Engineer: A protein surface made largely of β-strands poses a double problem: the backbone at a strand's edge needs hydrogen-bond partners, while the side chains present a mix of greasy, polar and charged groups. Our target with such a site is FlgA, the flagellar basal body P-ring formation protein from Gammaproteobacteria.

The target sequence is: MRWPALLLLTLPIAAHAAPAQLVVSVASGAHETVTYRYPLEAVKQELDLRESARYDVALKDKATGRDVCREAQYKTGLLLTLRPLAANGSGSQSVEVVGQVSELASLTDGAKLSCGTNQEISLAHRAFSDTVVVEQNRSRAIVIDGQHTVILKMQ

The starting minibinder is: SVIIMDVDEEEVVREFEKIVNSKNKEIREKAQRVEEILQNNGDKREVAKLWMELGKIMTPEQFLYLSMYIILAFMQ

Predicted structure:
């Protein structure tokens, strides 16, 4: 029994269609890991992993004497910007990494008005930047304050 | 502080093996459960719970390798 050899020649061509990608996985403490996949020619990607929280603003309008209360928001966590740079032809990918970590430094009750209590907020921000080279067979890790772990890999 | 490092996946596996063989019974048993869940594509919420509990009792170095092991498994 002879099987036509022509059927075997068509499969290898289809296997080469997938473009290379930069794979980024981020974990913040015990939160679920989030994975992003970017084509290598991407210009810039922003990963906003911050969480919003609310606080109260209460103030007296001096012109009217009325108490004004509203809800305000603040964000904490990691804001990460990744920009793949031009390929160097050696199978490695340079990535410009710019990050910001925002933390709640204090949130304290202040004046009590008829409609609510004013809260005074202080945030701490810290930024970093670097260029990371990701080689085809190696992963790179960025560990921020022992709380955020970012793994970069080419696939 | 911000640390950028190579990830040697064989080292991560070796260091995770030390964690699953820890003298500390709680660390050992919970890490073994994490490994079992990840190998069987089990409930990721149970992994997150175990990860948080282990973080309270591990050294910073153990927690780093546990974290890298879990993230690498999710990247598969």

How do they meet?

Analyst: All structures and shifts in binding here are computed, with no measurement to back them up. The binder's first strand pairs with the target backbone from Ser139 to Asp145, while its fourth helix lies across the sheet around target Ile151. Each variant is compared with the template, meaning the best design so far.

Engineer: What does F74M do? Binder Phe74, in the fourth helix, rests on target Thr33.

Analyst: Predicted affinity is about the same, so the template stays. Methionine also rests on Thr33, which suggests that this contact does not need an aromatic ring.

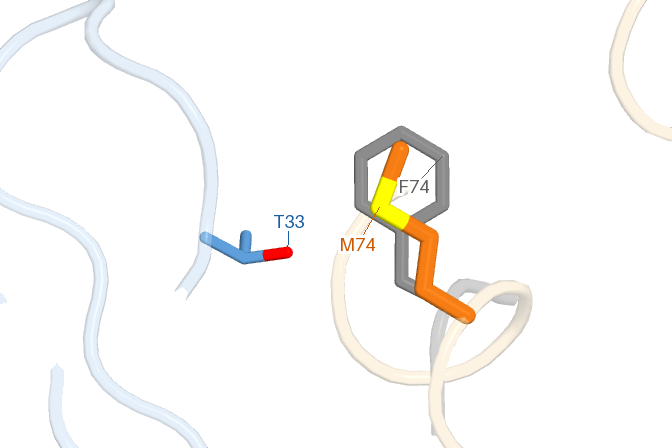
Binder substitution F74M beside target Thr33, with the old side chain gray, the new one orange and target residues blue. Only one of the repeated predictions is pictured each time, with dashes for its possible hydrogen bonds; a bond that most other predictions lack is treated as absent in the text.

Engineer: And V7M? Val7, in the binder's strand, pairs its backbone with target Ser139 and nestles against Ser139, Arg140 and Ala141.

Analyst: That is expected to hurt, and valine stays. The variant has no reliable placement on the target, so its contacts are unknown. Short, β-branched valine favors strand geometry and may fit here better than a long, flexible chain.

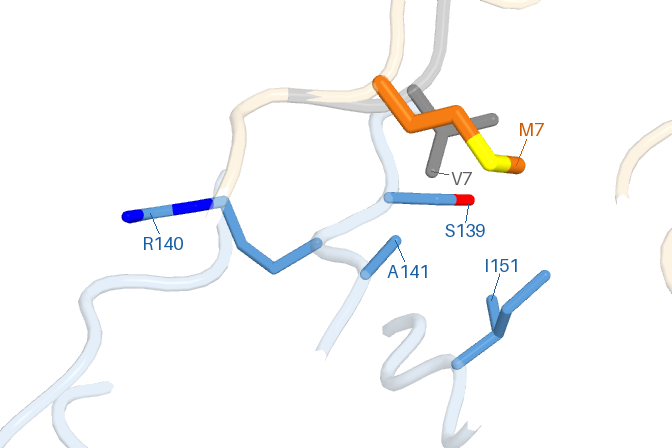
Binder substitution V7M with target Ser139, Arg140, Ala141 and Ile151.

Engineer: What about R45Y with L72F? Binder Arg45, in the third helix, grazes target Glu32, and binder Leu72, in the fourth, touches target Ile151.

Analyst: The pair makes little predicted difference and is not kept. Tyr45 finds no lasting partner, while Phe72 touches target Ile151 and Ser139. Binder Asp6 loses its salt bridge to target Arg140, and binder Glu9 its hydrogen bond to Ser139. Added packing may offset lost polar contacts, but the substitutions cannot be judged separately.

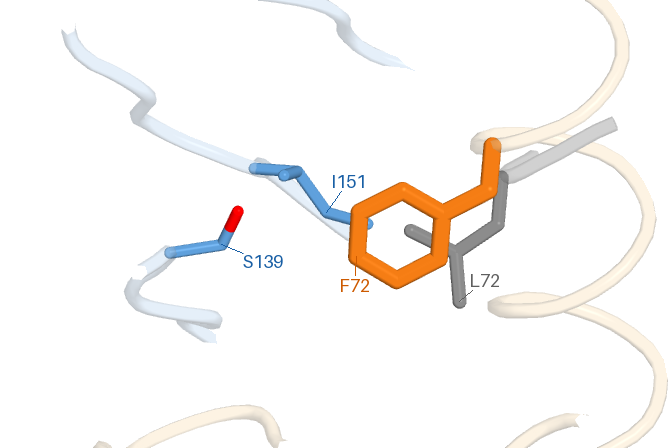
Binder substitution L72F with target Ser139 and Ile151.

Engineer: How does M5Y fare? Met5, in the binder's strand, pairs with the backbone of target Ala141.

Analyst: By the model, it is about as likely to bind, so Met5 remains. Tyrosine preserves the pairing and leans on target Val143, and binder Met75 reaches target Lys153. However, binder Ile4 loses target Ile142, and the bridge from binder Asp6 to target Arg140 goes. The gains and losses plausibly cancel.

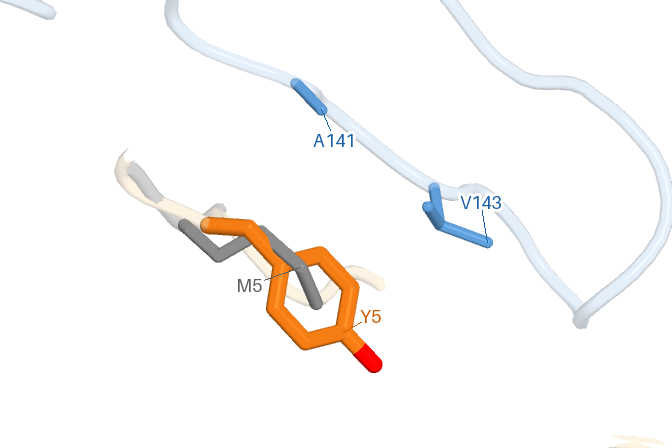
Binder substitution M5Y with target Ala141 and Val143.

Engineer: What happens with D6N, at the binder strand residue that forms that bridge to target Arg140?

Analyst: Predicted binding holds roughly level, and the template is unchanged. Neutral asparagine cannot form a salt bridge, so this one may contribute little. The variant's position on the target is uncertain, though, and contacts cannot confirm that reading.

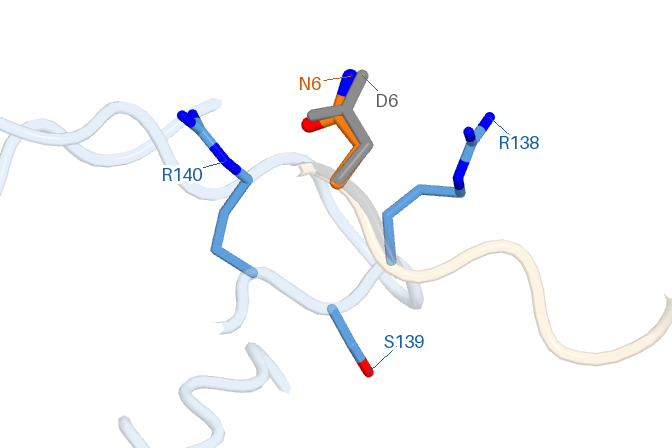
Binder substitution D6N with target Arg138, Ser139 and Arg140.

Engineer: And I71L? Binder Ile71, in the fourth helix, sits against target Ala27, Thr33, Thr149 and Ile151.

Analyst: Predicted affinity rises, and this variant becomes the template. Leucine keeps target Ala27, Thr149 and Ile151 and picks up Ser25, with Thr33 less evident. Binder Leu64 now meets target Val143, and binder Met75 meets target Lys153. The two side chains are equal in size, so moving the branch one carbon outward probably lets the helix settle more snugly on the sheet.

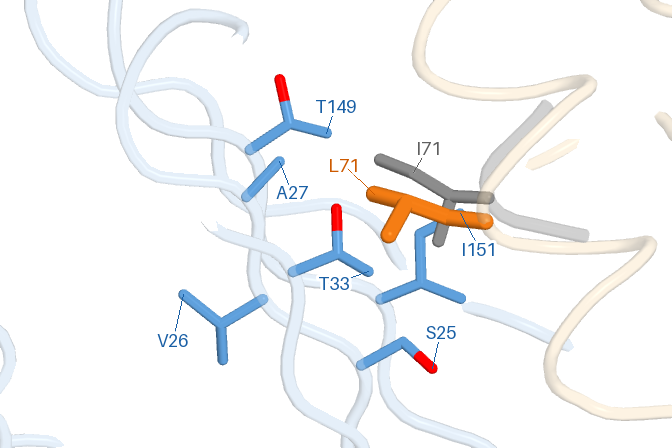
Binder substitution I71L with target Ser25, Val26, Ala27, Thr33, Thr149 and Ile151.

Engineer: What of M75R? Near that helix's end, binder Met75 lies against target Val23, Ser25, Ile151 and Lys153, and its backbone hydrogen-bonds to target Gln155.

Analyst: The model makes it far less likely to bind, so methionine stays. No dependable bound arrangement emerges. A likely cause is the cost of pushing a charge against valine and isoleucine, close to a lysine that is also positive.

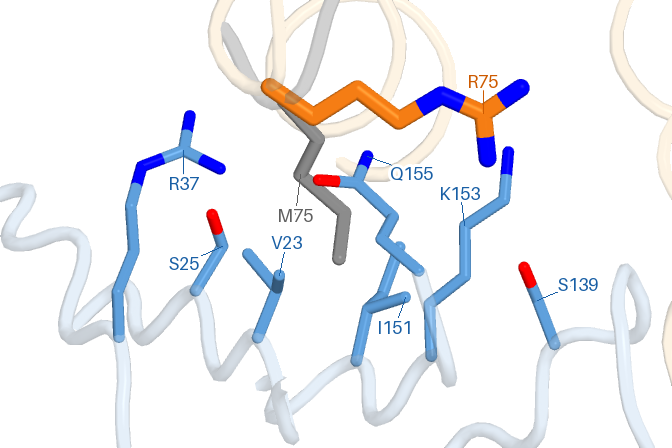
Binder substitution M75R, overlaid on the earlier design's pose, with target Val23, Ser25, Arg37, Ile151, Lys153 and Gln155.

Engineer: How about E9M? Glu9, in the binder's first helix, hydrogen-bonds to target Ser139 and forms a salt bridge with target Lys153.

Analyst: Predicted affinity falls, and Glu9 is retained. The modelled complex is too uncertain to show new contacts, but methionine lacks the carboxylate behind those interactions, which may explain the drop.

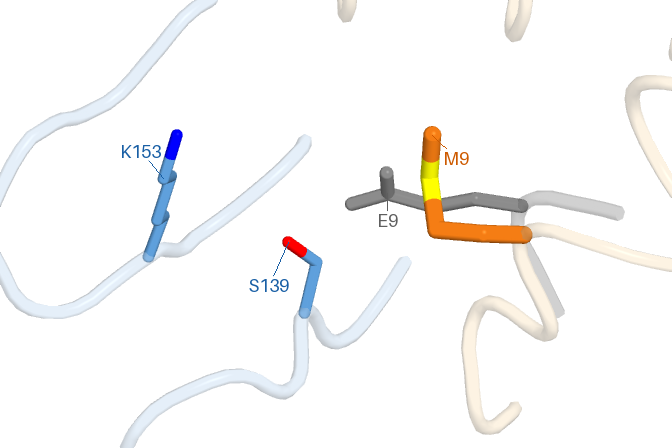
Binder substitution E9M with target Ser139 and Lys153.

Engineer: What if M58L comes with F74M? Binder Met58 is in a loop with no consistent target contact, and binder Phe74 rests on target Thr33.

Analyst: Together they are expected to help, and both enter the template. Leu58 also has no regular partner, Met74 just brushes target Ser25, Thr33 and Thr35, and binder Leu71 gains target Val26. The helix may seat a little differently, but the contacts explain little. F74M alone was neutral on an earlier template, so neither substitution can take the credit here.

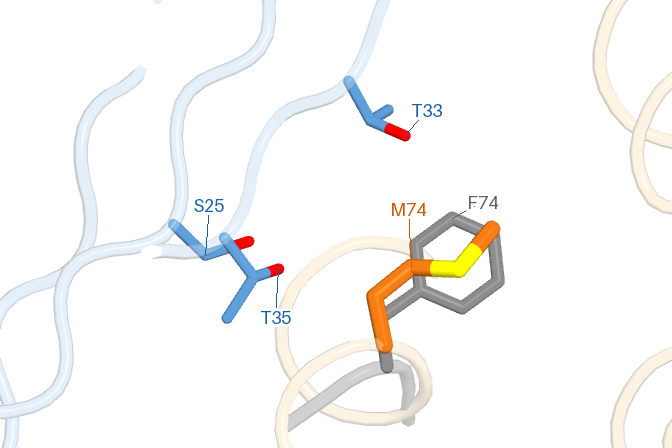
Binder substitution F74M with target Ser25, Thr33 and Thr35.

Engineer: And M75N? Binder Met75 now touches target Val23, Val24, Ser25, Ile151 and Lys153, with a backbone hydrogen bond to target Arg37.

Analyst: Predicted affinity falls steeply, and the template stands. This variant cannot be placed with confidence. Asparagine is shorter and polar, so it probably cannot cover the greasy patch as methionine does.

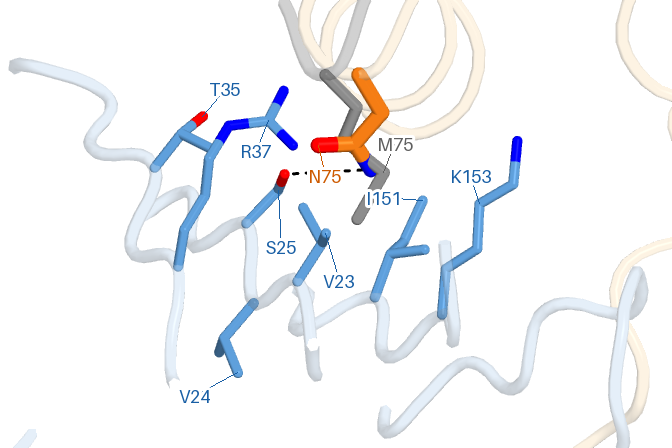
Binder substitution M75N with target Val23, Val24, Ser25, Arg37, Ile151 and Lys153.

Engineer: What comes of S1N with L71K? Binder Ser1, just ahead of the strand, hydrogen-bonds through its backbone to target Asp145. Binder Leu71 contacts target Ser25, Val26, Ala27, Thr33, Thr149 and Ile151.

Analyst: The pair is expected to hurt badly and is dropped. The prediction settles on no trustworthy complex. Burying lysine's charge in leucine's place is a plausible cause, but S1N is not tested alone and may contribute.

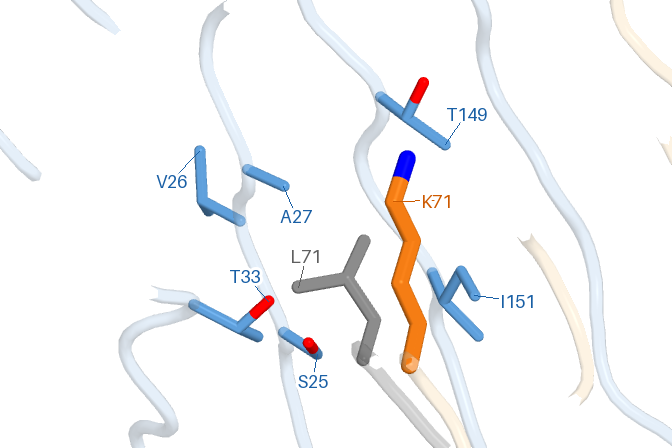
Binder substitution L71K with target Ser25, Val26, Ala27, Thr33, Thr149 and Ile151.

Engineer: What does E9Q do? Binder Glu9 still engages target Ser139 and Lys153.

Analyst: It is much less likely to bind, by the model, so glutamate stays. Gln9 holds no stable contact, and binder Met68 loses target Ile151. Glutamine has nearly glutamate's shape but, like methionine, no charge, which points to the negative charge as the useful feature. Why it fares worse than methionine did on an earlier template is unclear.

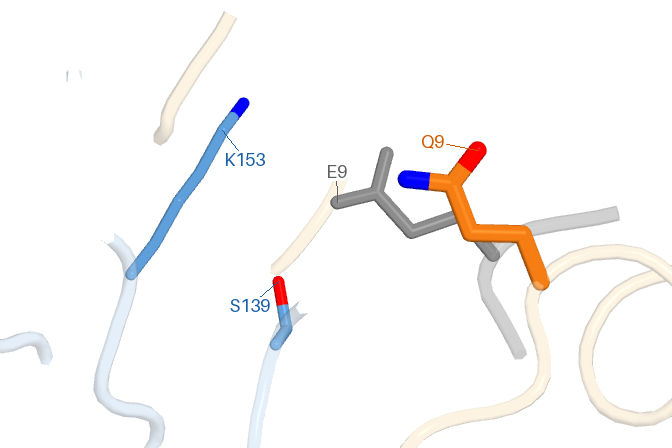
Binder substitution E9Q with target Ser139 and Lys153.

Engineer: How does L64Y turn out? Binder Leu64, in the fourth helix, leans on target Val143.

Analyst: There is a large fall in predicted affinity, and leucine is kept. Tyr64 makes no persistent contact, binder Trp51 loses target Ala27, and binder Leu71 loses target Ser25 and Val26. The bulky ring may not fit, shifting the helices against the sheet.

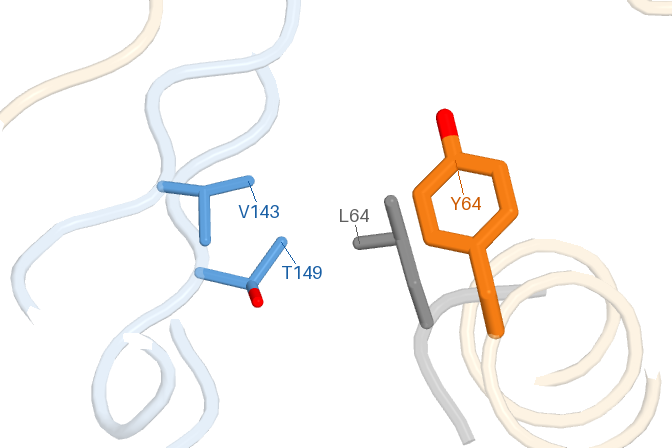
Binder substitution L64Y with target Val143 and Thr149.

Engineer: And M75S, where binder methionine covers target Val23, Val24, Ser25, Ile151 and Lys153?

Analyst: This is expected to hurt greatly and is not carried forward. Serine makes only a backbone hydrogen bond to target Gln155. Binder Met52 gains target Ala30, but binder Glu9 loses target Ser139 and Lys153. Taken with arginine and asparagine, this suggests that the position needs both reach and nonpolar character.

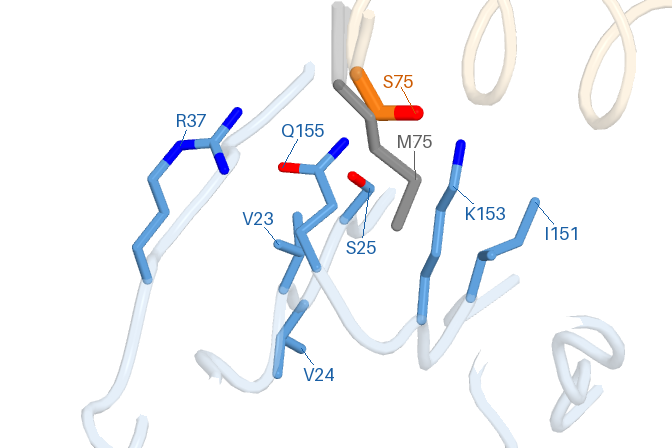
Binder substitution M75S with target Val23, Val24, Ser25, Arg37, Ile151, Lys153 and Gln155.

Engineer: What about W51R? Trp51, in the binder's third helix, lies on target Ala27, Ala30 and Thr33.

Analyst: Predicted affinity rises sharply, making this the template. Arginine still touches target Ala27 and hydrogen-bonds to the backbones of target Gly29 and Gln147. Binder Lys44 and Arg45 now meet target Glu32, and binder Met52 meets target Gly29, while binder Phe63 loses target Ala30 and binder Leu71 loses target Thr33. Arginine's stem probably preserves some packing while its tip reaches backbone carbonyls that the rigid indole cannot.

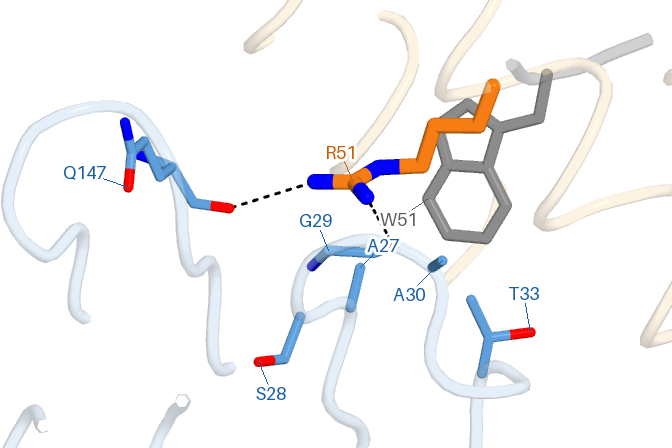
Binder substitution W51R with target Ala27, Ser28, Gly29, Ala30, Thr33 and Gln147.

Engineer: And F63T? Binder Phe63, in the fourth helix, only skims target Gly146.

Analyst: Modelled binding is essentially unchanged, so Phe63 stays. Threonine has no lasting contact. Binder Leu71 gains a backbone hydrogen bond to target Ser25, and binder Arg51 loses its bond to target Gln147. The ring appears to add little at the interface.

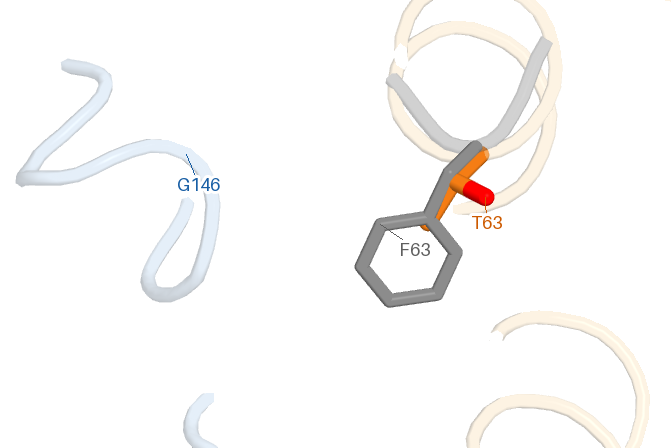
Binder substitution F63T with target Gly146.

Engineer: Which design comes out best overall?

Analyst: The one carrying W51R, M58L, I71L and F74M. By the model, it is far more likely to bind than the starting design, and its interface is confidently predicted.

Its sequence is: SVIIMDVDEEEVVREFEKIVNSKNKEIREKAQRVEEILQNNGDKREVAKLRMELGKILTPEQFLYLSMYILLAMMQ

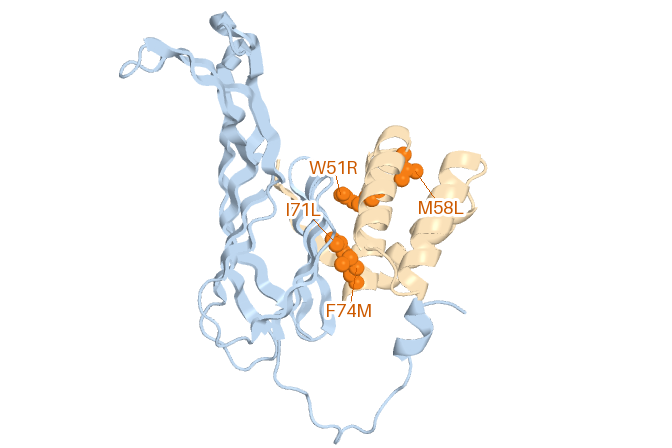
The whole final complex, with the target pale blue, the binder pale orange and the side chains that differ from the start as orange spheres.

Engineer: So what does this target want from a binder?

Analyst: The predictions favor a strand paired along target Ser139 to Asp145, with compact valine at binder position 7, and a negative charge at binder position 9 facing target Lys153. On the sheet, they favor aliphatic side chains from the binder's fourth helix: leucine at 64 against target Val143, leucine at 71 between target Ala27 and Ile151, and methionine at 75 over target Val23 and Ile151. At binder position 51 they favor arginine, which donates hydrogen bonds to the target backbone. Binder Leu58 and Met74 are supported only as a pair, and binder positions 5, 6, 45, 63 and 72 tolerate the substitutions tried.

On the binder, the predictions argue against methionine at 7, a neutral residue at 9, a bulky ring at 64, polar or charged residues at 75 and, less certainly, a charge at 71.